The target was an RNA polymerase sigma-70 factor of the ECF subfamily from Fodinibius, possibly a single domain of it: MKGIDDHILVQRIKEGDRESFKKLYNRYHQPLYYLSKKYLKDEIFAKDAVQDIFVKVWKKRDELNASSSIKSFLFTMLKNHLLNMIRDKKNHRKILNELKHTDFSSSVSNPIENKVIYSEYLDFLKKAIKKLSPAERKVFQMKSFEGLSNDEIAERNEVSVNTVKTQYYLSSKFVRNYLKKHADLFIFLIVSLFQVKDSF

The starting antibody Fv, with its heavy chain (HC) and light chain (LC) each numbered sequentially: VH: QVQLQQPGAELVKPGASVKLSCKASGYFSLFTPIHWVKQRPGHGLEWIGEIFLLVEDANYNEKIQKKATLTADKSSSTAFMQLSSLTSEDSAVYYCARRGNKAGFVVWGAGTTVTVSS VL: DILLTQSPAILSVSPGERVSFSCRASQSIRNRLHWYQQRTNGSPRLLIKYASSLVSGIPSRFSGSGSGTDFTLSINSVESEDIANYYCQQSRRLPITFGSGTKLEIK

Predicted complex (target, then binder):
Amino acid sequence: MKGIDDHILVQRIKEGDRESFKKLYNRYHQPLYYLSKKYLKDEIFAKDAVQDIFVKVWKKRDELNASSSIKSFLFTMLKNHLLNMIRDKKNHRKILNELKHTDFSSSVSNPIENKVIYSEYLDFLKKAIKKLSPAERKVFQMKSFEGLSNDEIAERNEVSVNTVKTQYYLSSKFVRNYLKKHADLFIFLIVSLFQVKDSF
Amino acid sequence: QVQLQQPGAELVKPGASVKLSCKASGYFSLFTPIHWVKQRPGHGLEWIGEIFLLVEDANYNEKIQKKATLTADKSSSTAFMQLSSLTSEDSAVYYCARRGNKAGFVVWGAGTTVTVSS
Amino acid sequence: DILLTQSPAILSVSPGERVSFSCRASQSIRNRLHWYQQRTNGSPRLLIKYASSLVSGIPSRFSGSGSGTDFTLSINSVESEDIANYYCQQSRRLPITFGSGTKLEIK
Repeated sequence: MKGIDDHILVQRIKEGDRESFKKLYNRYHQPLYYLSKKYLKDEIFAKDAVQDIFVKVWKKRDELNASSSIKSFLFTMLKNHLLNMIRDKKNHRKILNELKHTDFSSSVSNPIENKVIYSEYLDFLKKAIKKLSPAERKVFQMKSFEGLSNDEIAERNEVSVNTVKTQYYLSSKFVRNYLKKHADLFIFLIVSLFQVKDSF
Repeated sequence: QVQLQQPGAELVKPGASVKLSCKASGYFSLFTPIHWVKQRPGHGLEWIGEIFLLVEDANYNEKIQKKATLTADKSSSTAFMQLSSLTSEDSAVYYCARRGNKAGFVVWGAGTTVTVSS
Repeated sequence: DILLTQSPAILSVSPGERVSFSCRASQSIRNRLHWYQQRTNGSPRLLIKYASSLVSGIPSRFSGSGSGTDFTLSINSVESEDIANYYCQQSRRLPITFGSGTKLEIK
């Protein structure tokens, strides 16, 4: 069993450890591939998308945040990549295929278009968070974004630890359901990106 | 690694306003709050407040809240602090800072030196 | 507001000596106490988090102890590069507060 925490793998990857990068790849490449294949309906494009994601992870490894969910990051990168590919595919199927196979590491994604797609998901996330009660919103942000423990949140908000657990459960469930209702296939990416889990 | 980029200096007249910037870089830059800390020459550190960039939620130190307004631009991952009705008491270095995944400010900007002079 | 009192205001020591910095909180902050070093013209640098946890990359000559209201930062063998101001900071409750600082000087 590969019991190493993702946060440990990411820290080692930032330090240039190729074995930790291989472990991260082995852990996530199949889920990313199957999701890619589902929407691209093409094995070659799906493999290329997954490879491009991990090439970016390695190239930008110094910028990774070991304290955040790398799983969420990977699926968010995939979402943006797939939306780019689908948009381009409508108009230039043959050209997209040839370019993707020829030079995948250069300008594989349009930064402006990726920023727009990312901004749209952030707008839905912003709307979801703004619909939370003030108390739930504070707990959600402190835990998901600031990384505070339940005890630290309870101290800061002057409530019991059980109150914090309940507020986080309700807020994370609401945010996930909101994103599922108003966001397409990428509900899993948004949930994973912000570490919103039922098991908390 | 997230870095916080601040301009080096601002020279302003008494009674004016100034808007200080703090640009966050790196992955997930919108999700960690930005804190603001004031340091007058020869003095200690004073927490002004924090802002969550994505939703623009701010928490202020009550004594500083009358002076400072925190805003953000999510498209540029930049936090802003506007200081109003400046006096000589507002001459200071203003730092932005970010926590790691636990308490403690792990990342600090280089600070902006604000000089209020007639 | 949780008040943090640092003493003494100035510590003057010889290289190689052990030095201790004191921080006292006006109410219990459990272990929610963090220590910073600030050199002249520099930004604060986190040394110790949660009273006693040494931050990665900080020299092992630094250590922290205490809980509740009384906290200590120690340098077991002072070096010239340790000339700086040292601040404690609590994170238990808003507003976040800092101590007044202790300046370390080398004789």

All structures and binding effects described here were computed, and none was measured.

Trial 1 made LC R32P/Y50D in the starting design, the initial reference. LC Arg32 in CDR-L1 had formed a salt bridge with target Glu155, and LC Tyr50 in CDR-L2 had packed against and hydrogen-bonded to target Glu152. Predicted affinity fell. The variant could not be placed reliably, but removing a positive charge and adding a negative one probably suited this acidic surface poorly.

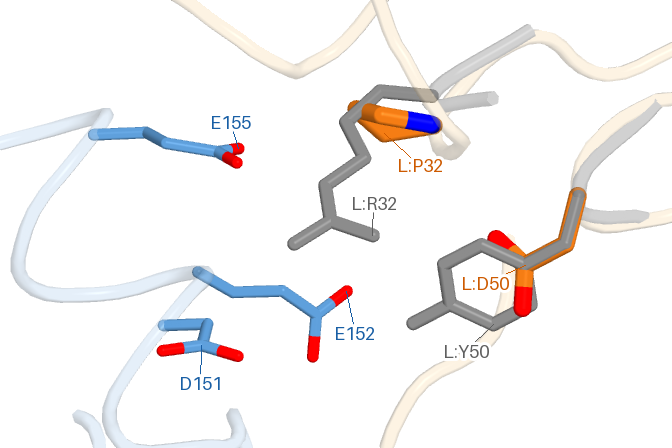
LC R32P/Y50D near target Asp151, Glu152 and Glu155, with old side chains in gray, new ones in orange and target residues in blue. Here and below, any dashes link polar atoms that lie close in one sampled model; some don't hold up in repeat predictions, and the text doesn't count them.

Trial 2 tested HC Y27F/P33E in CDR-H1. HC Tyr27 had no consistent partner, while HC Pro33 rested against target Glu146. The calculation strongly disfavored the pair and gave no dependable structure. Repulsion is a plausible cause, since the new glutamate would join HC Glu50, already close to target Glu146.

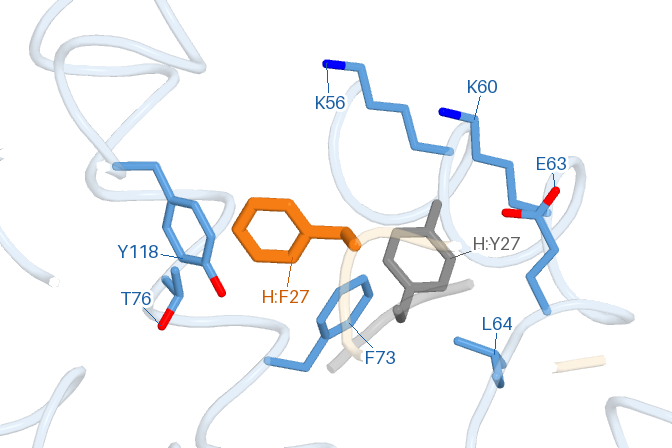
HC Y27F with surrounding target residues, including Phe73 and Tyr118.

Trial 3 introduced LC R30K/R93L. LC Arg30 in CDR-L1 had been salt-bridged to target Glu155, and LC Arg93 in CDR-L3 to Glu158 in a target loop. The variant ranked about level with the reference, which was retained. In a shifted pose, LC Lys30 kept the bridge and packed against target Glu155, which LC Leu93 only grazed. HC Arg99 also moved away from the like charge of target Arg156. Either the Glu158 bridge was dispensable or these gains offset its loss.

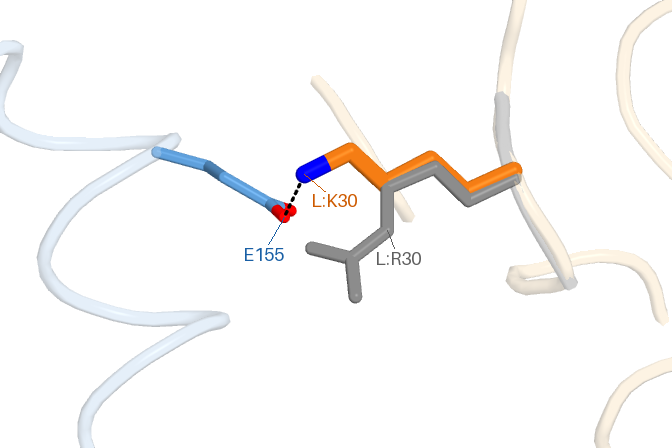
LC R30K beside target Glu155.

Trial 4 combined HC Y27V with LC R32H, replacing the unengaged tyrosine and an arginine paired with target Glu155. It underperformed in silico, and its binding geometry was uncertain. Histidine is shorter than arginine and mostly neutral, so it may have failed to sustain the salt bridge, although the valine could also have contributed.

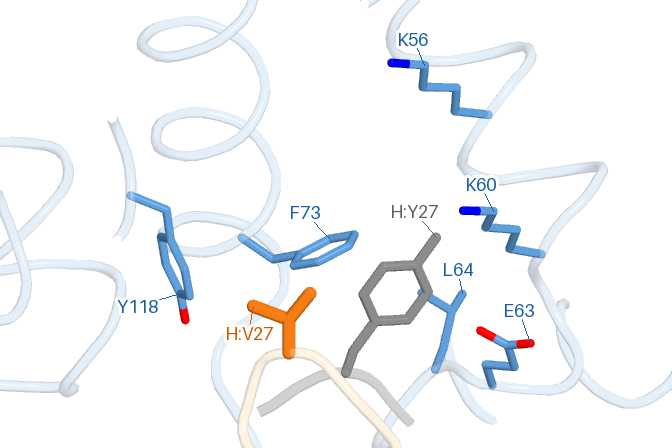
HC Y27V with surrounding target residues, including Phe73 and Tyr118.

Trial 5 paired HC G100S with LC R93E. HC Gly100 in CDR-H3 had just brushed target Glu146, and LC Arg93 had bridged to target Glu158. Predicted affinity fell sharply, with no trustworthy pose. Leucine at LC 93 had been tolerated in trial 3, so repulsion from the target's glutamates seemed likelier than simple loss of the bridge. Replacing glycine may also have strained the loop.

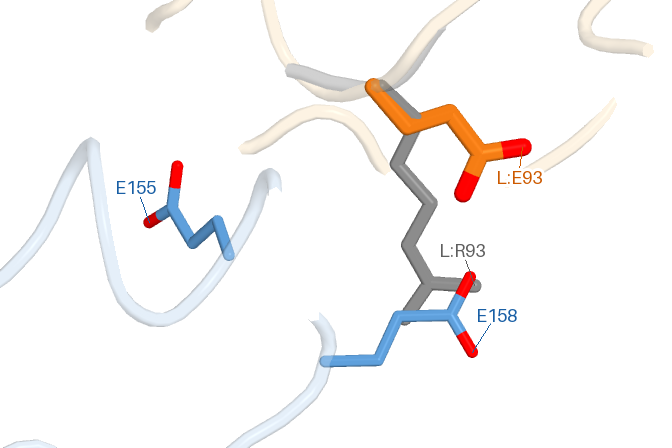
LC R93E near target Glu155 and Glu158.

In trial 6 the changes were HC Y27I/D57Y. HC Tyr27 lacked a steady contact, but HC Asp57 in CDR-H2 had a salt bridge to target Arg137 and a hydrogen bond to target Gln141. The variant ranked worse. After a shift in pose, HC Ile27 lay against target Tyr118, HC Phe28 against target Val196 and HC Tyr57 against target Lys138. This packing apparently did not repay the loss of the aspartate's polar bonds.

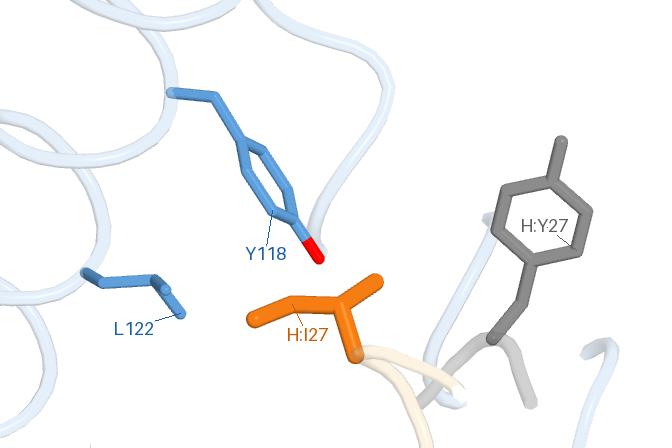
HC Y27I near target Tyr118 and Leu122.

Trial 7 made HC L54D/N59Y in CDR-H2. HC Leu54 had nestled against target Leu122, Leu125 and Lys126, whereas HC Asn59 had no regular partner. The pair underperformed badly in silico and yielded no reliable complex. Pressing a carboxylate against a largely hydrophobic helix face would cost both packing and hydration, making the aspartate the likelier cause.

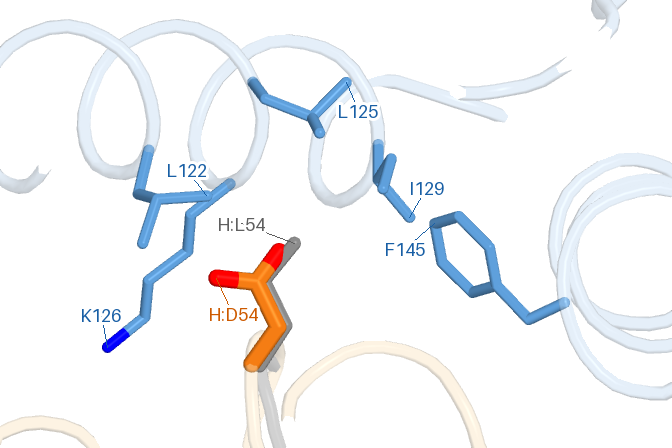
HC L54D among target Leu122, Leu125, Lys126, Ile129 and Phe145.

Trial 8 tested HC T32D/R98K. HC Thr32 in CDR-H1 had lightly touched target Phe145, and HC Arg98 at the base of CDR-H3 had made no lasting target contact. The calculation disfavored the variant, and its placement was unresolved. A charge beside the aromatic ring or altered loop support might have been responsible, but the contacts did not settle it.

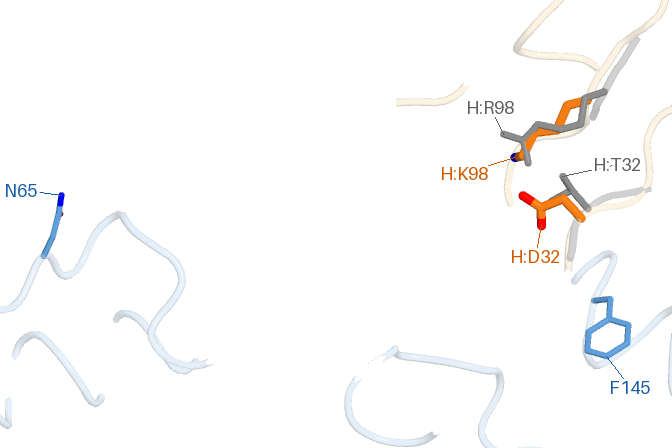
HC T32D/R98K with target Asn65 and Phe145.

Trial 9 introduced HC F28W/R98L. HC Phe28 in CDR-H1 had packed against target Leu193, while HC Arg98 had no steady partner. Predicted affinity dropped. The pose moved, bringing HC Tyr27 onto target Tyr118, and neither new residue engaged the target consistently. The larger ring may have fitted poorly, or the arginine, also replaced in trial 8, may have helped shape CDR-H3.

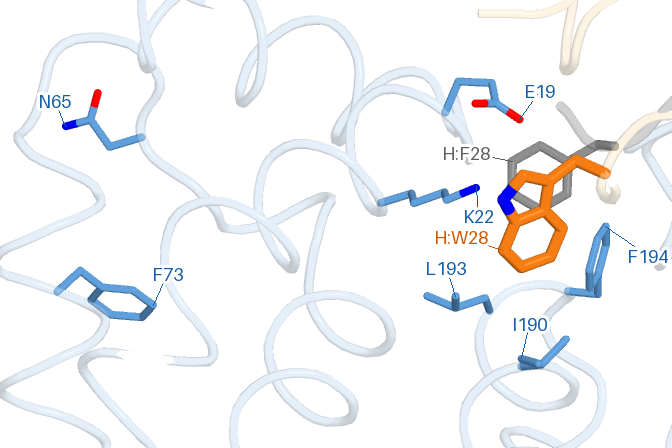
HC F28W with nearby target residues, including Ile190, Leu193 and Phe194.

Trial 10 made HC V55T/V106A. HC Val55 in CDR-H2 had leaned on target Lys126 and Ile129, and HC Val106 in CDR-H3 had no stable target contact. The variant ranked better and became the reference. In an adjusted pose, HC Thr55 packed against target Ile129 and Gln141, hydrogen-bonded to Gln141 and made a backbone hydrogen bond with target Lys130. HC Asp57 gained a salt bridge to that lysine, HC Phe52 reached target Phe145, and HC Arg99 bonded to the backbone of target Glu146. Threonine has valine's shape but carries a hydroxyl, which likely suited this partly polar site. HC Ala106 remained unengaged, though an indirect contribution could not be excluded.

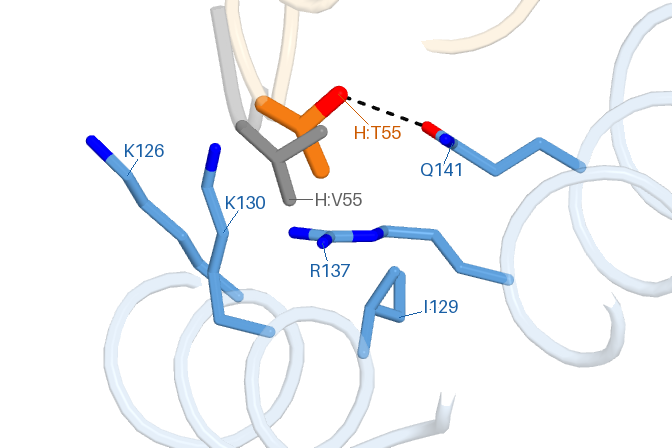
HC V55T among target Lys126, Ile129, Lys130, Arg137 and Gln141.

Trial 11 added HC K102G and LC R30K to that reference. HC Lys102 in CDR-H3 had no consistent partner, and LC Arg30 had paired with target Glu155. The result underperformed in silico. LC Lys30 preserved the bridge, HC Gly102 skimmed target Glu146 and Leu148, and HC Arg99 gained a bridge to target Glu146 but neared target Arg156. The shifted binder also lost packing from HC Leu30 and Leu54 onto target Leu122, and from HC Phe52 onto target Phe145. A more flexible CDR-H3 may have unsettled the fit.

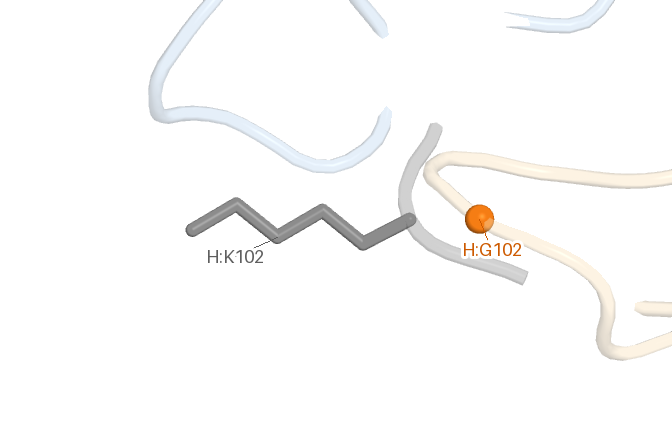
The site of HC K102G, with no target residue close enough to be drawn.

Trial 12 tested HC F28W/L54W. HC Phe28 by then only grazed target Leu193, while HC Leu54 sat among target Leu122, Leu125, Lys126 and Phe145. It ranked far worse, without a credible pose. Tryptophan was probably too bulky for the leucine's site, although HC F28W had also appeared in the disfavored trial 9.

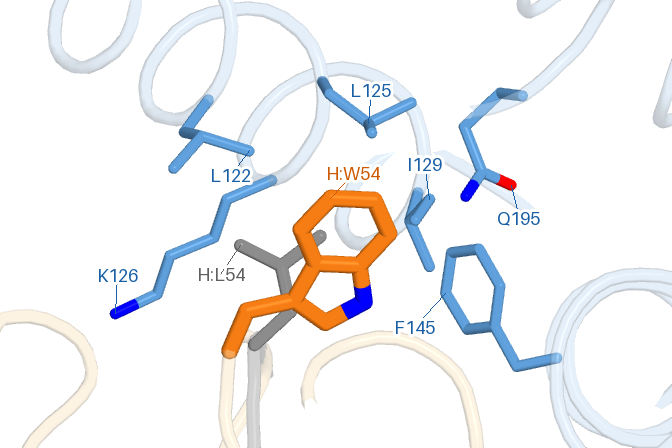
HC L54W near target Leu122, Leu125, Lys126, Ile129 and Phe145.

Trial 13 combined HC F52W with LC R93K. HC Phe52 in CDR-H2 had covered target Gln141, Phe145 and Glu146, and LC Arg93 had bridged to target Glu158. Predicted affinity declined. HC Trp52 retained only target Gln141, and LC Lys93 lost the bridge. As the pose shifted, HC Leu30 and Phe31 left target Leu122 and HC Thr55 lost its bond with target Lys130, though HC Thr32 gained packing on target Phe145. The larger ring plausibly displaced the heavy chain.

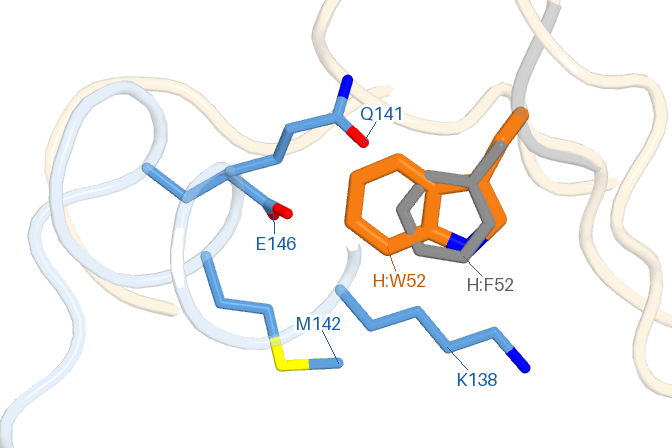
HC F52W near target Lys138, Gln141, Met142 and Glu146.

Trial 14 made HC P33A with LC R30K. The proline had packed against target Glu146, and the arginine had bridged to target Glu155. The calculation favored this variant, and it became the reference. HC Ala33 stayed against target Glu146, which gained a hydrogen bond from HC His35 and packing from HC Arg99. That arginine gave up bonds to target Gly147 and Glu152 and approached target Arg156. LC Lys30 kept its bridge and added packing. Because the lysine had also appeared in level and worse variants, the likelier explanation was that alanine made room around Glu146, but neither change was tested alone.

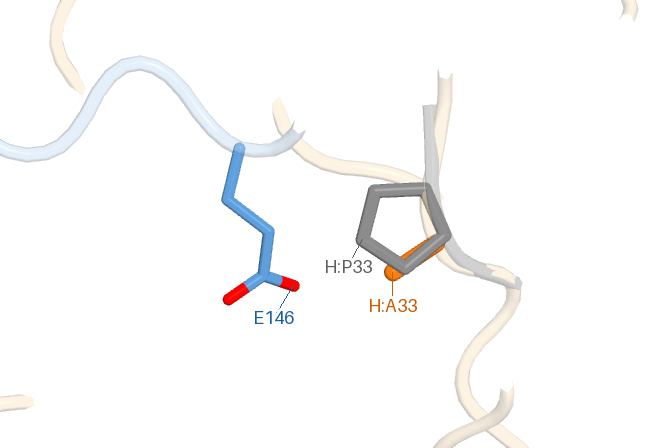
HC P33A beside target Glu146.

Trial 15 introduced HC L30K/R99G. HC Leu30 in CDR-H1 had touched target Leu122. HC Arg99 in CDR-H3 had packed against target Glu146 and Leu148 and bonded to the Glu146 backbone, while lying near target Arg156. The variant ranked worse. In the altered pose HC Lys30 still met target Leu122, but HC Gly99 held no steady contact. Losing the arginine's interactions probably outweighed any relief of repulsion.

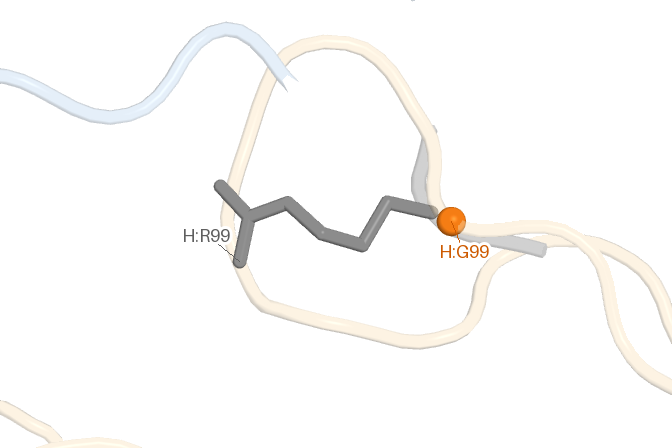
The site of HC R99G, with no target residue close enough to be drawn.

Trial 16 tested HC L54F with LC L94F. HC Leu54 had occupied the site formed by target Leu122, Leu125, Lys126 and Phe145, and LC Leu94 in CDR-L3 had rested on target Arg156. Predicted affinity fell steeply. The phenylalanines kept those partners, and HC Phe54 even reached target Ile129, but the pose shifted and framework HC Lys74 lost its salt bridge to target Asp123. The contacts did not fully explain so large a drop, though crowding at HC 54 would agree with trial 12.

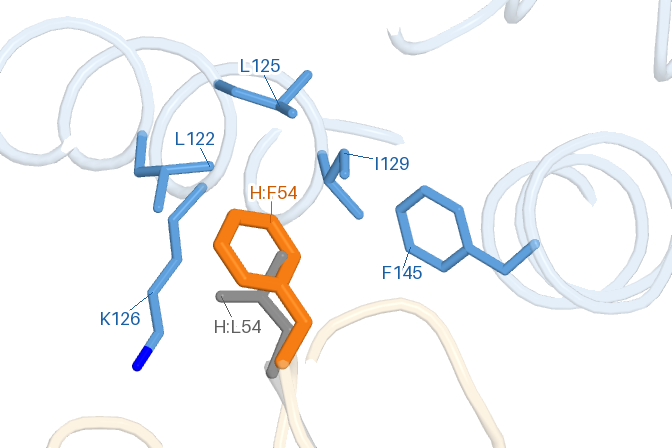
HC L54F among target Leu122, Leu125, Lys126, Ile129 and Phe145.

Trial 17 paired HC L30S with LC R92V. HC Leu30 had packed against target Leu122, and LC Arg92 in CDR-L3 had packed against and bridged to target Glu155. The variant outperformed the reference in silico and replaced it. HC Ser30 still touched target Leu122, LC Val92 only brushed target Arg156, and a shift in pose eased the like-charge approach of HC Arg99 to Arg156. The lost bridge may have been redundant, since LC Lys30 and Arg32 still engaged target Glu155, and the smaller side chains perhaps allowed better seating.

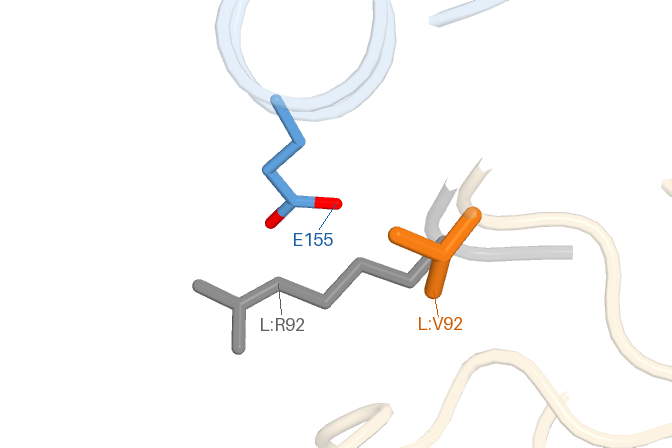
LC R92V near target Glu155.

The best design overall carried HC L30S/P33A/V55T/V106A and LC R30K/R92V. It ranked far better than the start and had a confidently modelled interface: VH: QVQLQQPGAELVKPGASVKLSCKASGYFSSFTAIHWVKQRPGHGLEWIGEIFLLTEDANYNEKIQKKATLTADKSSSTAFMQLSSLTSEDSAVYYCARRGNKAGFAVWGAGTTVTVSS VL: DILLTQSPAILSVSPGERVSFSCRASQSIKNRLHWYQQRTNGSPRLLIKYASSLVSGIPSRFSGSGSGTDFTLSINSVESEDIANYYCQQSVRLPITFGSGTKLEIK

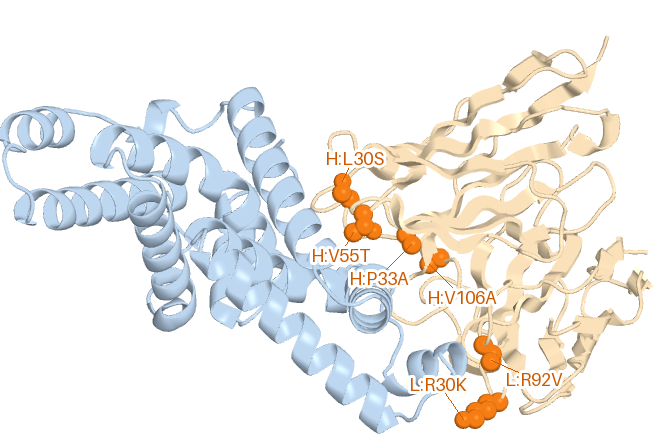
The final complex, with the target in pale blue, the binder in pale orange and side chains that differ from the start as orange spheres.

The predictions favored closely fitted hydrophobic side chains on the target's helical patch of Leu122, Leu125 and Phe145, supplied by HC Phe31, Phe52 and Leu54. At its rim they favored polar partners: HC Thr55 and Asp57 for target Lys130, Arg137 and Gln141, and HC Lys74 for target Asp123. Target Glu146 was best served by a small residue at HC 33, a hydrogen bond from HC His35 and the long arginine at HC 99. The acidic stretch of target Glu152, Glu155 and Glu158 suited LC Tyr50 and positive charges at LC 30, 32 and, less critically, 93, while LC 92 did not need one.

The calculations disfavored variants with larger rings at HC 28, 52 or 54, an aspartate on the hydrophobic patch, new acidic residues facing the target's glutamates, or the loss of HC Asp57 or Arg99. Because every change was tested with another, these preferences for individual positions remained inferences.